Engineer: The target is a DUF1722 domain-containing protein from Salinicoccus: MKERGRIEQLWAHEKYSVMYHSQSHYERIRAALKNEPTFETVVSLIESAKAVPPAQGSMTNAFDHMWGYFKNICNEAEKEQYREMKRAFLSGNIAGATLITFLHHLSEKYEVDYLLQSSLLQSEE

The starting nanobody, numbered sequentially, is: QVQLQESGGGLVQAGGSLRLSCAASGQTSDIETMGWFRQAPGKEREFVALISLLSGSTYYADSVQGRFTISRDNAETTVYLQMNSLKPEDTAVYYCAAAIDLFGTSERAYLYWGQGTQVTVSS

Predicted starting complex, target first:
């Protein structure tokens, strides 16, 4: 149980980074989490996931998942800004780091602690 | 998107039991936690119980500990709330909720909500 608690803290910290890098690794790690893995196994799987160069699709999936926390609480200007930034990202006109910075700002503004502890959002510090 | 459908609510005498069900459909593969909240007339919605879909771990509000049990089916697309030793103060609309992250007792942690099912406990 203490090891499981460490694993869950690690997953909470790294999940969006994993998703950003690779959907297939995200799915493998979730399957492993259901089978009583060791902490070291989960660390190794996360490191393998983060070694995959991120693709536009996996990056977008991570952004949309984090955006879910804001879509029902943010204002209309922020909704429009997310839609426009996502369109620009998908067309290659802005980098993923721009969306990360925006989502980090929203997490601070709306005090979404779960996302503030995410390694993906902390990667720009 | 995820759709949640509650069932099993109704009228019951104090001391009785009810079992609520919540079926999840749609893009359910990313859900990590399912839970139950309730809202009595004139009160804020409050946490009741949660279950992790990754580990099966459960957590309960103090007011229901020992009387309510949350569980899931083998497919993990349906969760249940078994409510025993019901009291008039358990009267509320019960909402099923789902989160894409582990463990949250705050309603802000839950991205998907059902329509609610009424539970009425008569004295």
């Amino acid at each position: 149980m203490k090891e499981r608690g460490r694993i869950e803290q690690l997953w909470a910290h790294e999940k969006y980074s994993v998703m950003y890098h690779s959907q297939s690794h995200y799915e493998r790690i979730r399957a492993a989490l259901k089978n009583e893995p060791t902490f070291e196994t989960v660390v190794s799987l996360i490191e393998s996931a983060k070694a995959v160069p991120p693709a536009q699709g996996s990056m977008t999936n991570a952004f949309d998942h984090m955006w879910g926390y804001f879509k029902n609480i943010c204002n209309e200007a922020e909704k429009e800004q997310y839609r426009e930034m996502k369109r620009a990202f998908l067309s290659g006109n802005i980098a993923g780091a721009t969306l990360i910075t925006f989502l980090h700002h929203l997490s601070e503004k709306y005090e979404v602690d779960y996302l503030l502890q995410s390694s993906l959002l902390q990667s720009e510090e | 998107q995820v759709q949640l459908q509650e069932s099993g609510g109704g009228l019951v005498q104090a001391g009785g039991s009810l079992r609520l069900s919540c079926a999840a459909s749609g893009q359910t593969s990313d859900i990590e936690t399912m839970g139950w909240f309730r809202q009595a007339p004139g009160k804020e919605r409050e946490f009741v119980a949660l279950i992790s879909l990754l580990s099966g771990s459960t957590y309960y509000a103090d007011s229901v500990q020992g009387r309510f049990t949350i569980s899931r089916d083998n497919a993990e697309t349906t969760v249940y709330l078994q409510m025993n030793s019901l009291k008039p103060e358990d009267t509320a609309v019960y909402y099923c909720a789902a989160a894409i992250d582990l463990f949250g007792t705050s309603e802000r942690a839950y991205l998907y909500w059902g329509q609610g099912t009424q539970v009425t406990v008569s004295s």

Analyst: Every structure and change in binding discussed here is predicted, not measured.

Engineer: Does the binder edit Leu102→Ile, in CDR3, raise, lower or preserve binding?

Analyst: It lowers predicted binding. Both side chains rest against target Glu8, so the contacts don't explain the drop.

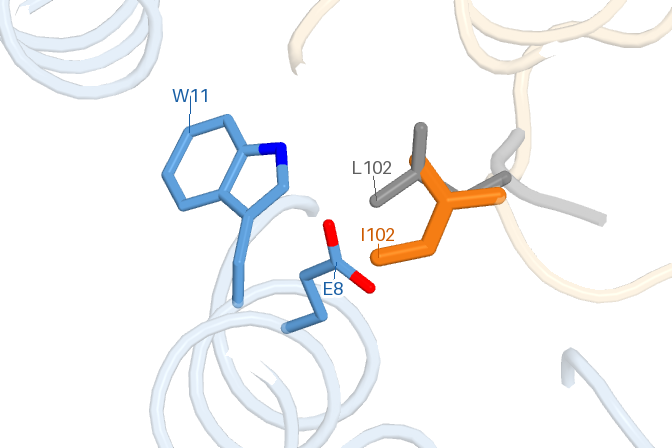
Leu102→Ile near target Glu8 and Trp11, with the old side chain gray, the new one orange and target residues blue. Here and below, any dashes link polar atoms that lie close in one sampled model; some don't hold up in repeat predictions, and the text doesn't count them.

Engineer: Which way does Ser55→Leu, in CDR2, shift affinity?

Analyst: Upward, by prediction, making this the best design so far. Serine only grazes target Arg4 and Glu8. Leucine nestles against both, plus Ile7 and Pro37, and its backbone hydrogen-bonds to Arg4. It probably covers a nonpolar patch that serine cannot fill.

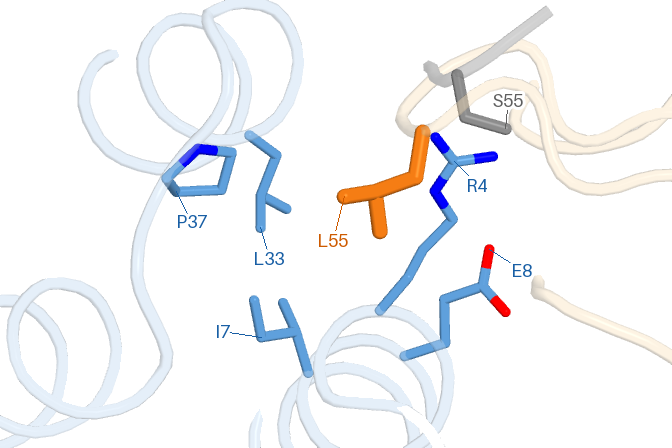
Ser55→Leu among target Arg4, Ile7, Glu8, Leu33 and Pro37.

Engineer: Rank Asp101→Asn, in CDR3, against the best design so far.

Analyst: The aspartate design is predicted to bind more strongly and stays. Asp101 forms a salt bridge with target Lys15 and hydrogen bonds with Tyr16, Tyr69 and Tyr114. Neutral asparagine reduces the bridge to a hydrogen bond and loses the Tyr114 bond, which may explain the cost.

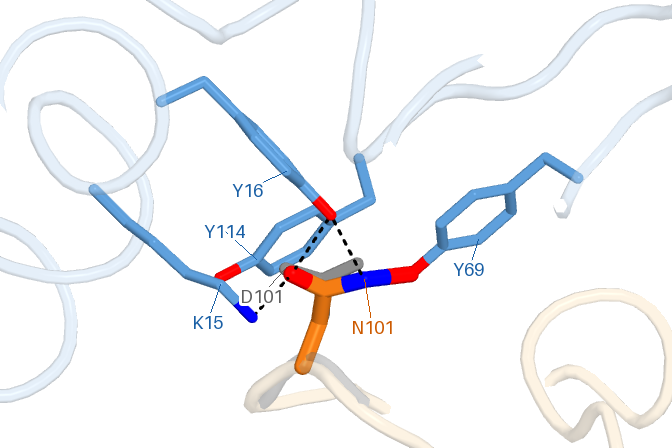
Asp101→Asn with target Lys15, Tyr16, Tyr69 and Tyr114.

Engineer: Does Leu102→Arg improve binding?

Analyst: No, modelled binding is far worse. Leucine lies against target Glu8 and Trp11, while arginine leaves them for Tyr114, which loses its hydrogen bond to binder Asp101. A long, charged side chain seems ill suited here.

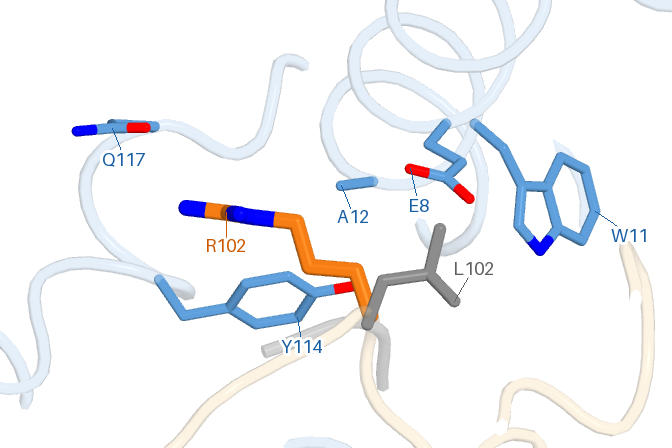
Leu102→Arg with target Glu8, Trp11 and Tyr114.

Engineer: Is Leu111→Phe, in CDR3, expected to enhance or reduce affinity?

Analyst: It is expected to enhance it, and is carried forward. Both residues contact target Gly68 and Tyr69. A flat ring may fit better over glycine, which has no side chain, though the unchanged contacts cannot confirm that.

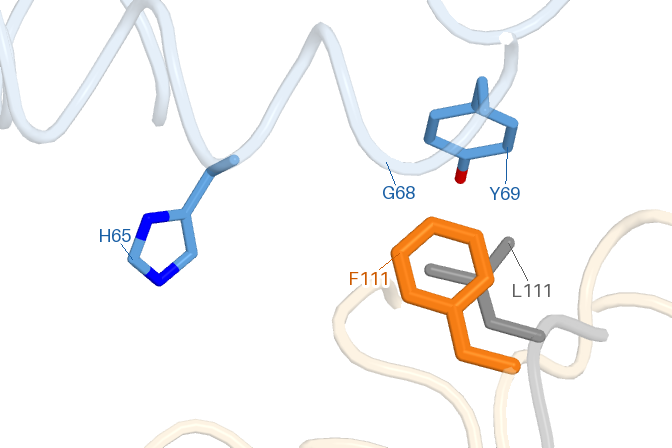
Leu111→Phe beside target His65, Gly68 and Tyr69.

Engineer: Would you keep or drop Leu54→Gly, in CDR2?

Analyst: Drop it; predicted binding suffers badly. Leucine leans on target Arg30, Leu33 and Lys34, whereas glycine scarcely reaches the last two. Lost nonpolar contact and a floppier loop are plausible causes.

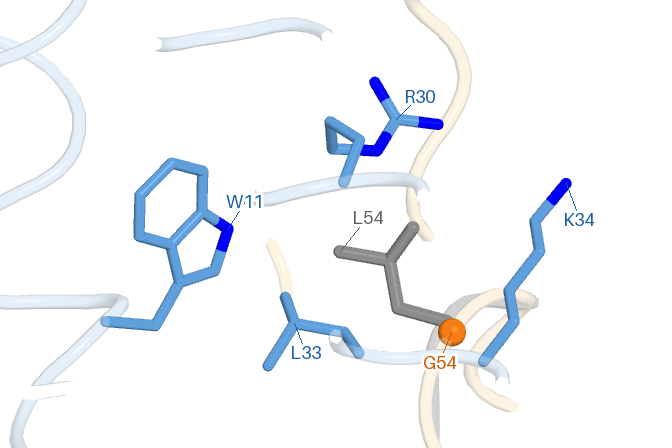
Leu54→Gly near target Trp11, Arg30, Leu33 and Lys34.

Engineer: Does Glu32→Asp + Ser57→His + Asp101→Lys, one edit per CDR, raise, lower or preserve binding?

Analyst: It lowers predicted binding sharply. No reliable bound arrangement emerges, so the new contacts are unknown. Beforehand, Glu32 pairs with target Lys15 and Arg30, and binder Ser57 hydrogen-bonds to target Glu8. Lysine at 101 could repel target Lys15, but no edit is isolated.

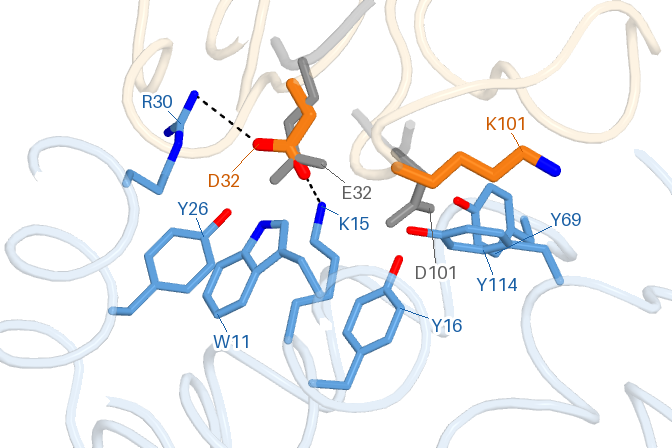
Glu32→Asp + Asp101→Lys with target Trp11, Lys15, Arg30 and nearby tyrosines.

Engineer: Predict the direction for Ile31→Leu + Leu102→Ile + Gly104→Val.

Analyst: Upward; computed affinity rises, and all three stay. In CDR1, Leu31 gains a backbone hydrogen bond to target Arg30. In CDR3, Ile102 adds target Ala12 to Glu8 and Trp11, and Val104 reaches target Tyr114 where glycine has no lasting contact. Ile102 alone hurts the starting design, so either its companions compensate or its setting matters.

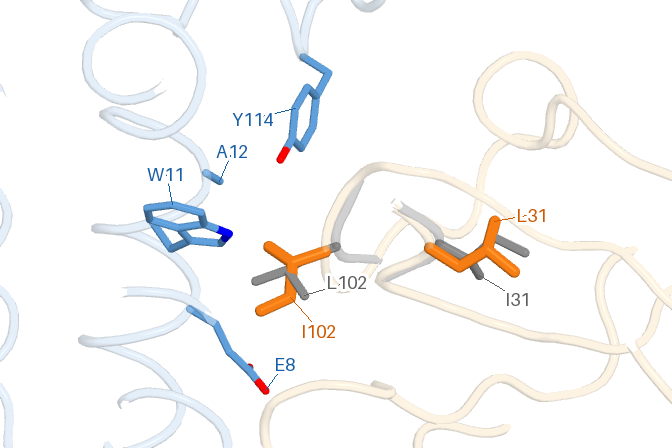
Leu102→Ile + Ile31→Leu with target Glu8, Trp11, Ala12 and Tyr114.

Engineer: How does the CDR3 mutant Phe103→Leu + Ser106→Ala + Ala109→Asp rank against the best design so far?

Analyst: They look equivalent in prediction, so nothing is adopted. Leu103 settles against target Glu8, which phenylalanine only brushes. Position 106 stays off the interface, and 109 meets target Tyr69 either way.

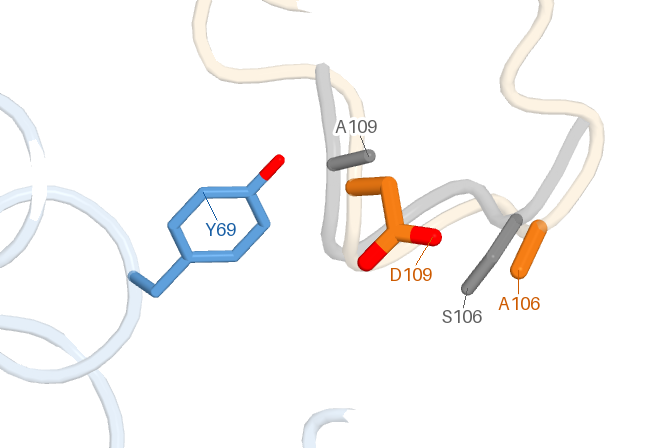
Ala109→Asp + Ser106→Ala with target Tyr69.

Engineer: Does Asp30→Tyr, in CDR1, improve binding?

Analyst: No, it is predicted to be roughly neutral, and aspartate stays. Tyrosine trades hydrogen bonds to target Tyr26 and His65 for ones to Gln23 and Asn61, and adds packing, including against Met19. Meanwhile binder Glu32 loses its salt bridge to target Arg30, perhaps cancelling the gain.

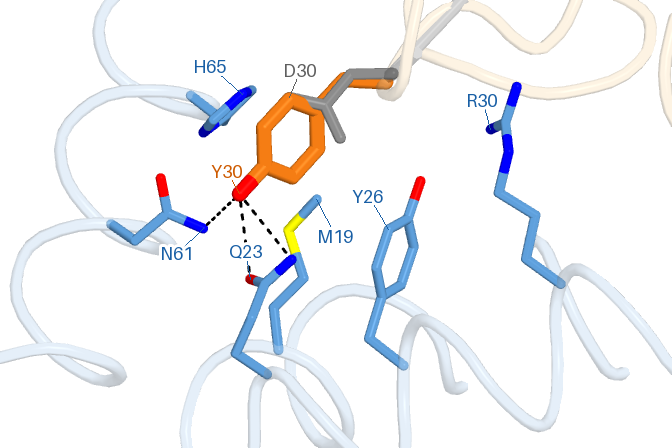
Asp30→Tyr among target Met19, Gln23, Tyr26, Arg30, Asn61 and His65.

Engineer: Should Leu55→Gln + Arg108→Glu + Phe111→His enhance or reduce affinity?

Analyst: A large reduction is expected. Gln55 gives up target Arg4, Ile7 and Pro37, despite bonding to Leu33's backbone. In CDR3, Glu108 loses arginine's hydrogen bonds to the backbone of target Tyr110 and Glu111, and His111 hardly meets target Gly68 and Tyr69. Any of these losses could contribute.

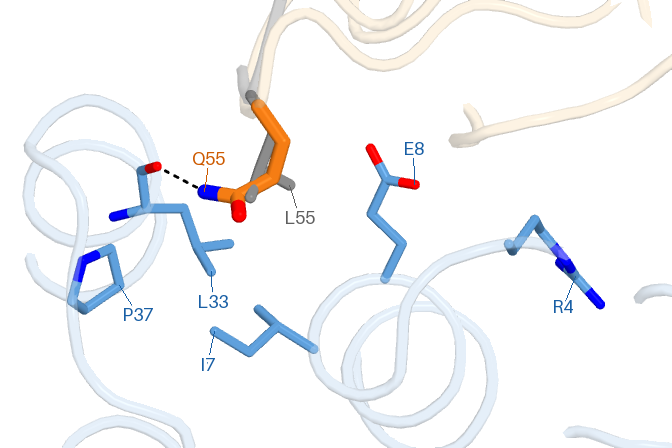
Leu55→Gln near target Arg4, Ile7, Glu8, Leu33 and Pro37.

Engineer: Would you keep or drop Ser52→Asn + Phe103→Leu + Thr105→Phe + Ala109→Asp?

Analyst: Keep it; predicted binding improves. In CDR2, Asn52 gains a hydrogen bond to target Glu8. Leu103 lies against target Glu8 and Gln9, Asp109 retains target Tyr69, and position 105 still has no steady contact. The 103 and 109 edits also appear in a neutral mutant, which points toward 52 or 105 without isolating either.

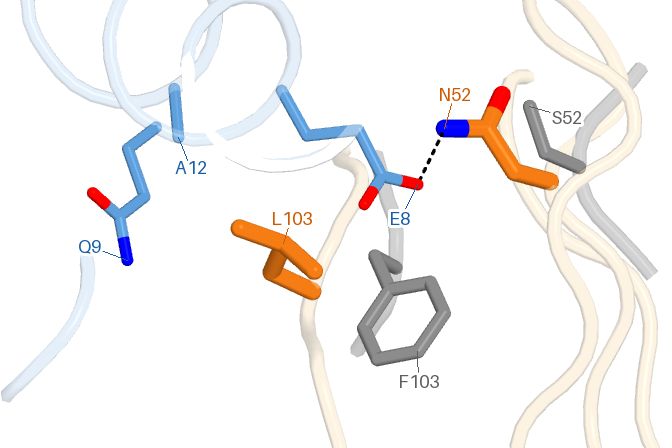
Phe103→Leu + Ser52→Asn beside target Glu8, Gln9 and Ala12.

Engineer: Does Asp30→Arg + Asn52→His + Leu55→Ser raise, lower or preserve binding?

Analyst: It greatly lowers modelled binding. Arginine at binder position 30 forfeits the hydrogen bonds to target Tyr26 and His65. His52 still bonds to target Glu8, and Ser55 exchanges leucine's whole patch for a bond to that same glutamate. The losses at 30 and 55 are plausible, unseparated causes.

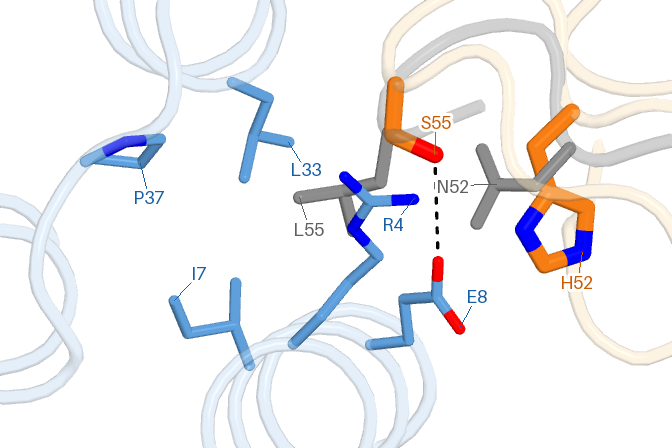
Leu55→Ser + Asn52→His with target Arg4, Ile7, Glu8, Leu33 and Pro37.

Engineer: Which way does Leu53→Ile + Ile100→Asn + Leu103→His move affinity?

Analyst: Steeply downward, by prediction. Position 53 in CDR2 only skims target Lys34 either way. Asn100 in CDR3 keeps the backbone bond to target Lys15 but loses contact with His65. His103 hydrogen-bonds to target Glu8 but leaves Gln9. Binder Leu54 and Ile102 also come away from target Trp11, suggesting a wider loss of packing.

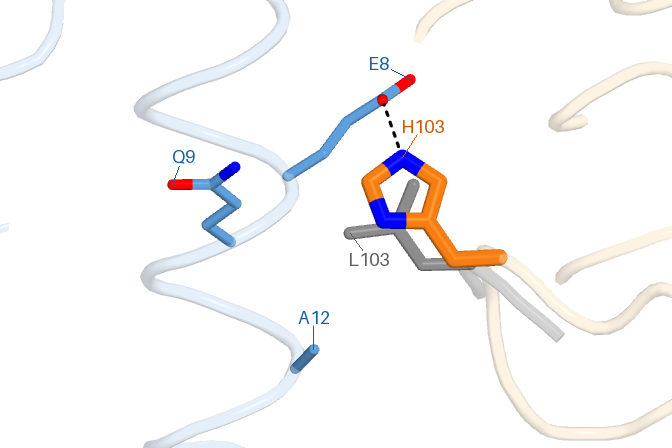
Leu103→His beside target Glu8, Gln9 and Ala12.

Engineer: Which binds more strongly, Ser106→Ala alone or the best design so far?

Analyst: Neither; they are predicted to be about equal, so serine stays. Neither residue holds a contact with the target.

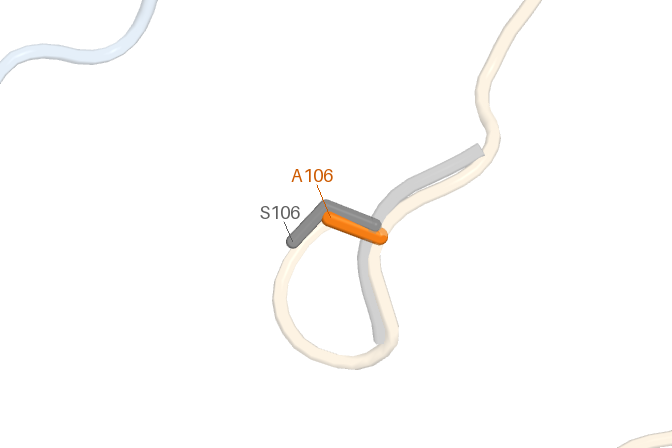
Ser106→Ala, with no target residue close enough to draw.

Engineer: Does Ser29→Arg + Asp101→Asn + Arg108→Tyr improve binding?

Analyst: No, computed binding is about level, and the mutant isn't adopted. Position 29 in CDR1 keeps its backbone bond to target Arg30. Asn101 loses the salt bridge, and Tyr108 loses arginine's bonds to the target backbone. New hydrogen bonds, from binder Ile102's backbone to target Tyr114 and binder Asp109 to target Tyr69, may compensate.

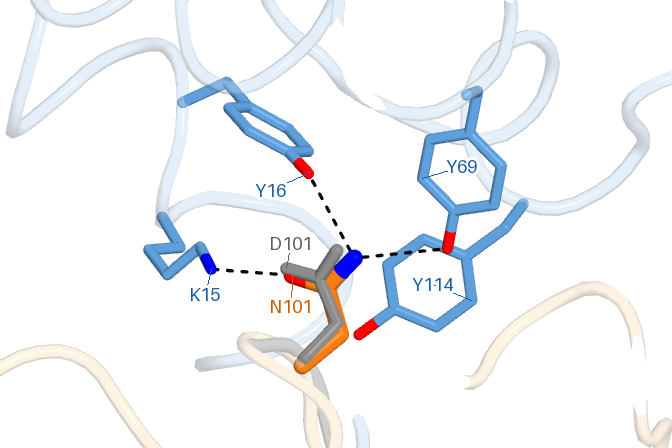
Asp101→Asn among target Lys15, Tyr16, Tyr69 and Tyr114.

Engineer: Which design is best overall?

Analyst: The one carrying Ile31→Leu + Ser52→Asn + Ser55→Leu + Leu102→Ile + Phe103→Leu + Gly104→Val + Thr105→Phe + Ala109→Asp + Leu111→Phe. It has a confidently modelled interface and is predicted to bind far better than the start: QVQLQESGGGLVQAGGSLRLSCAASGQTSDLETMGWFRQAPGKEREFVALINLLLGSTYYADSVQGRFTISRDNAETTVYLQMNSLKPEDTAVYYCAAAIDILVFSERDYFYWGQGTQVTVSS

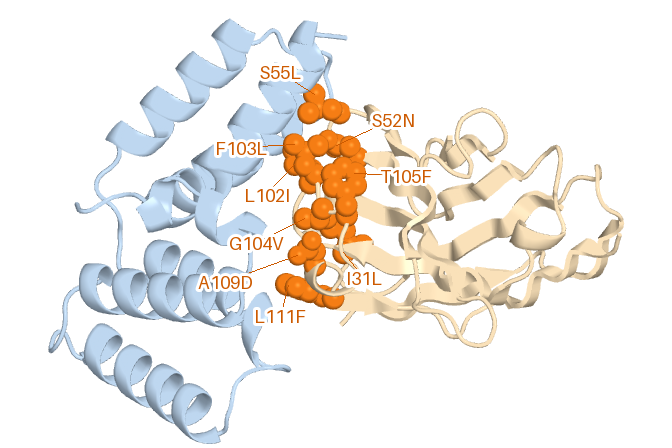
The final complex, with the target pale blue, the binder pale orange and side chains that differ from the start as orange spheres.

Engineer: What does this target want from a binder?

Analyst: The predictions favor nonpolar side chains against its helices. Single edits support Leu54 by target Leu33 and Lys34, Leu55 by target Ile7 and Pro37, and Phe111 over target Gly68 and Tyr69. Binder Ile100, Ile102, Leu103 and Val104 extend that surface, though their support comes from combined edits.

The favored design also sets acidic Glu32 and Asp101 against target Lys15, surrounds target Glu8 with hydrogen bonds from binder Asn52, Ser57 and Tyr59, and reaches the target backbone with Arg108. Binder position 30 tolerates aspartate or tyrosine, and 106 serine or alanine.

The predictions disfavor glycine at 54, arginine at 102 and uncompensated loss of the charge at 101. Polar residues at 55 also look best avoided.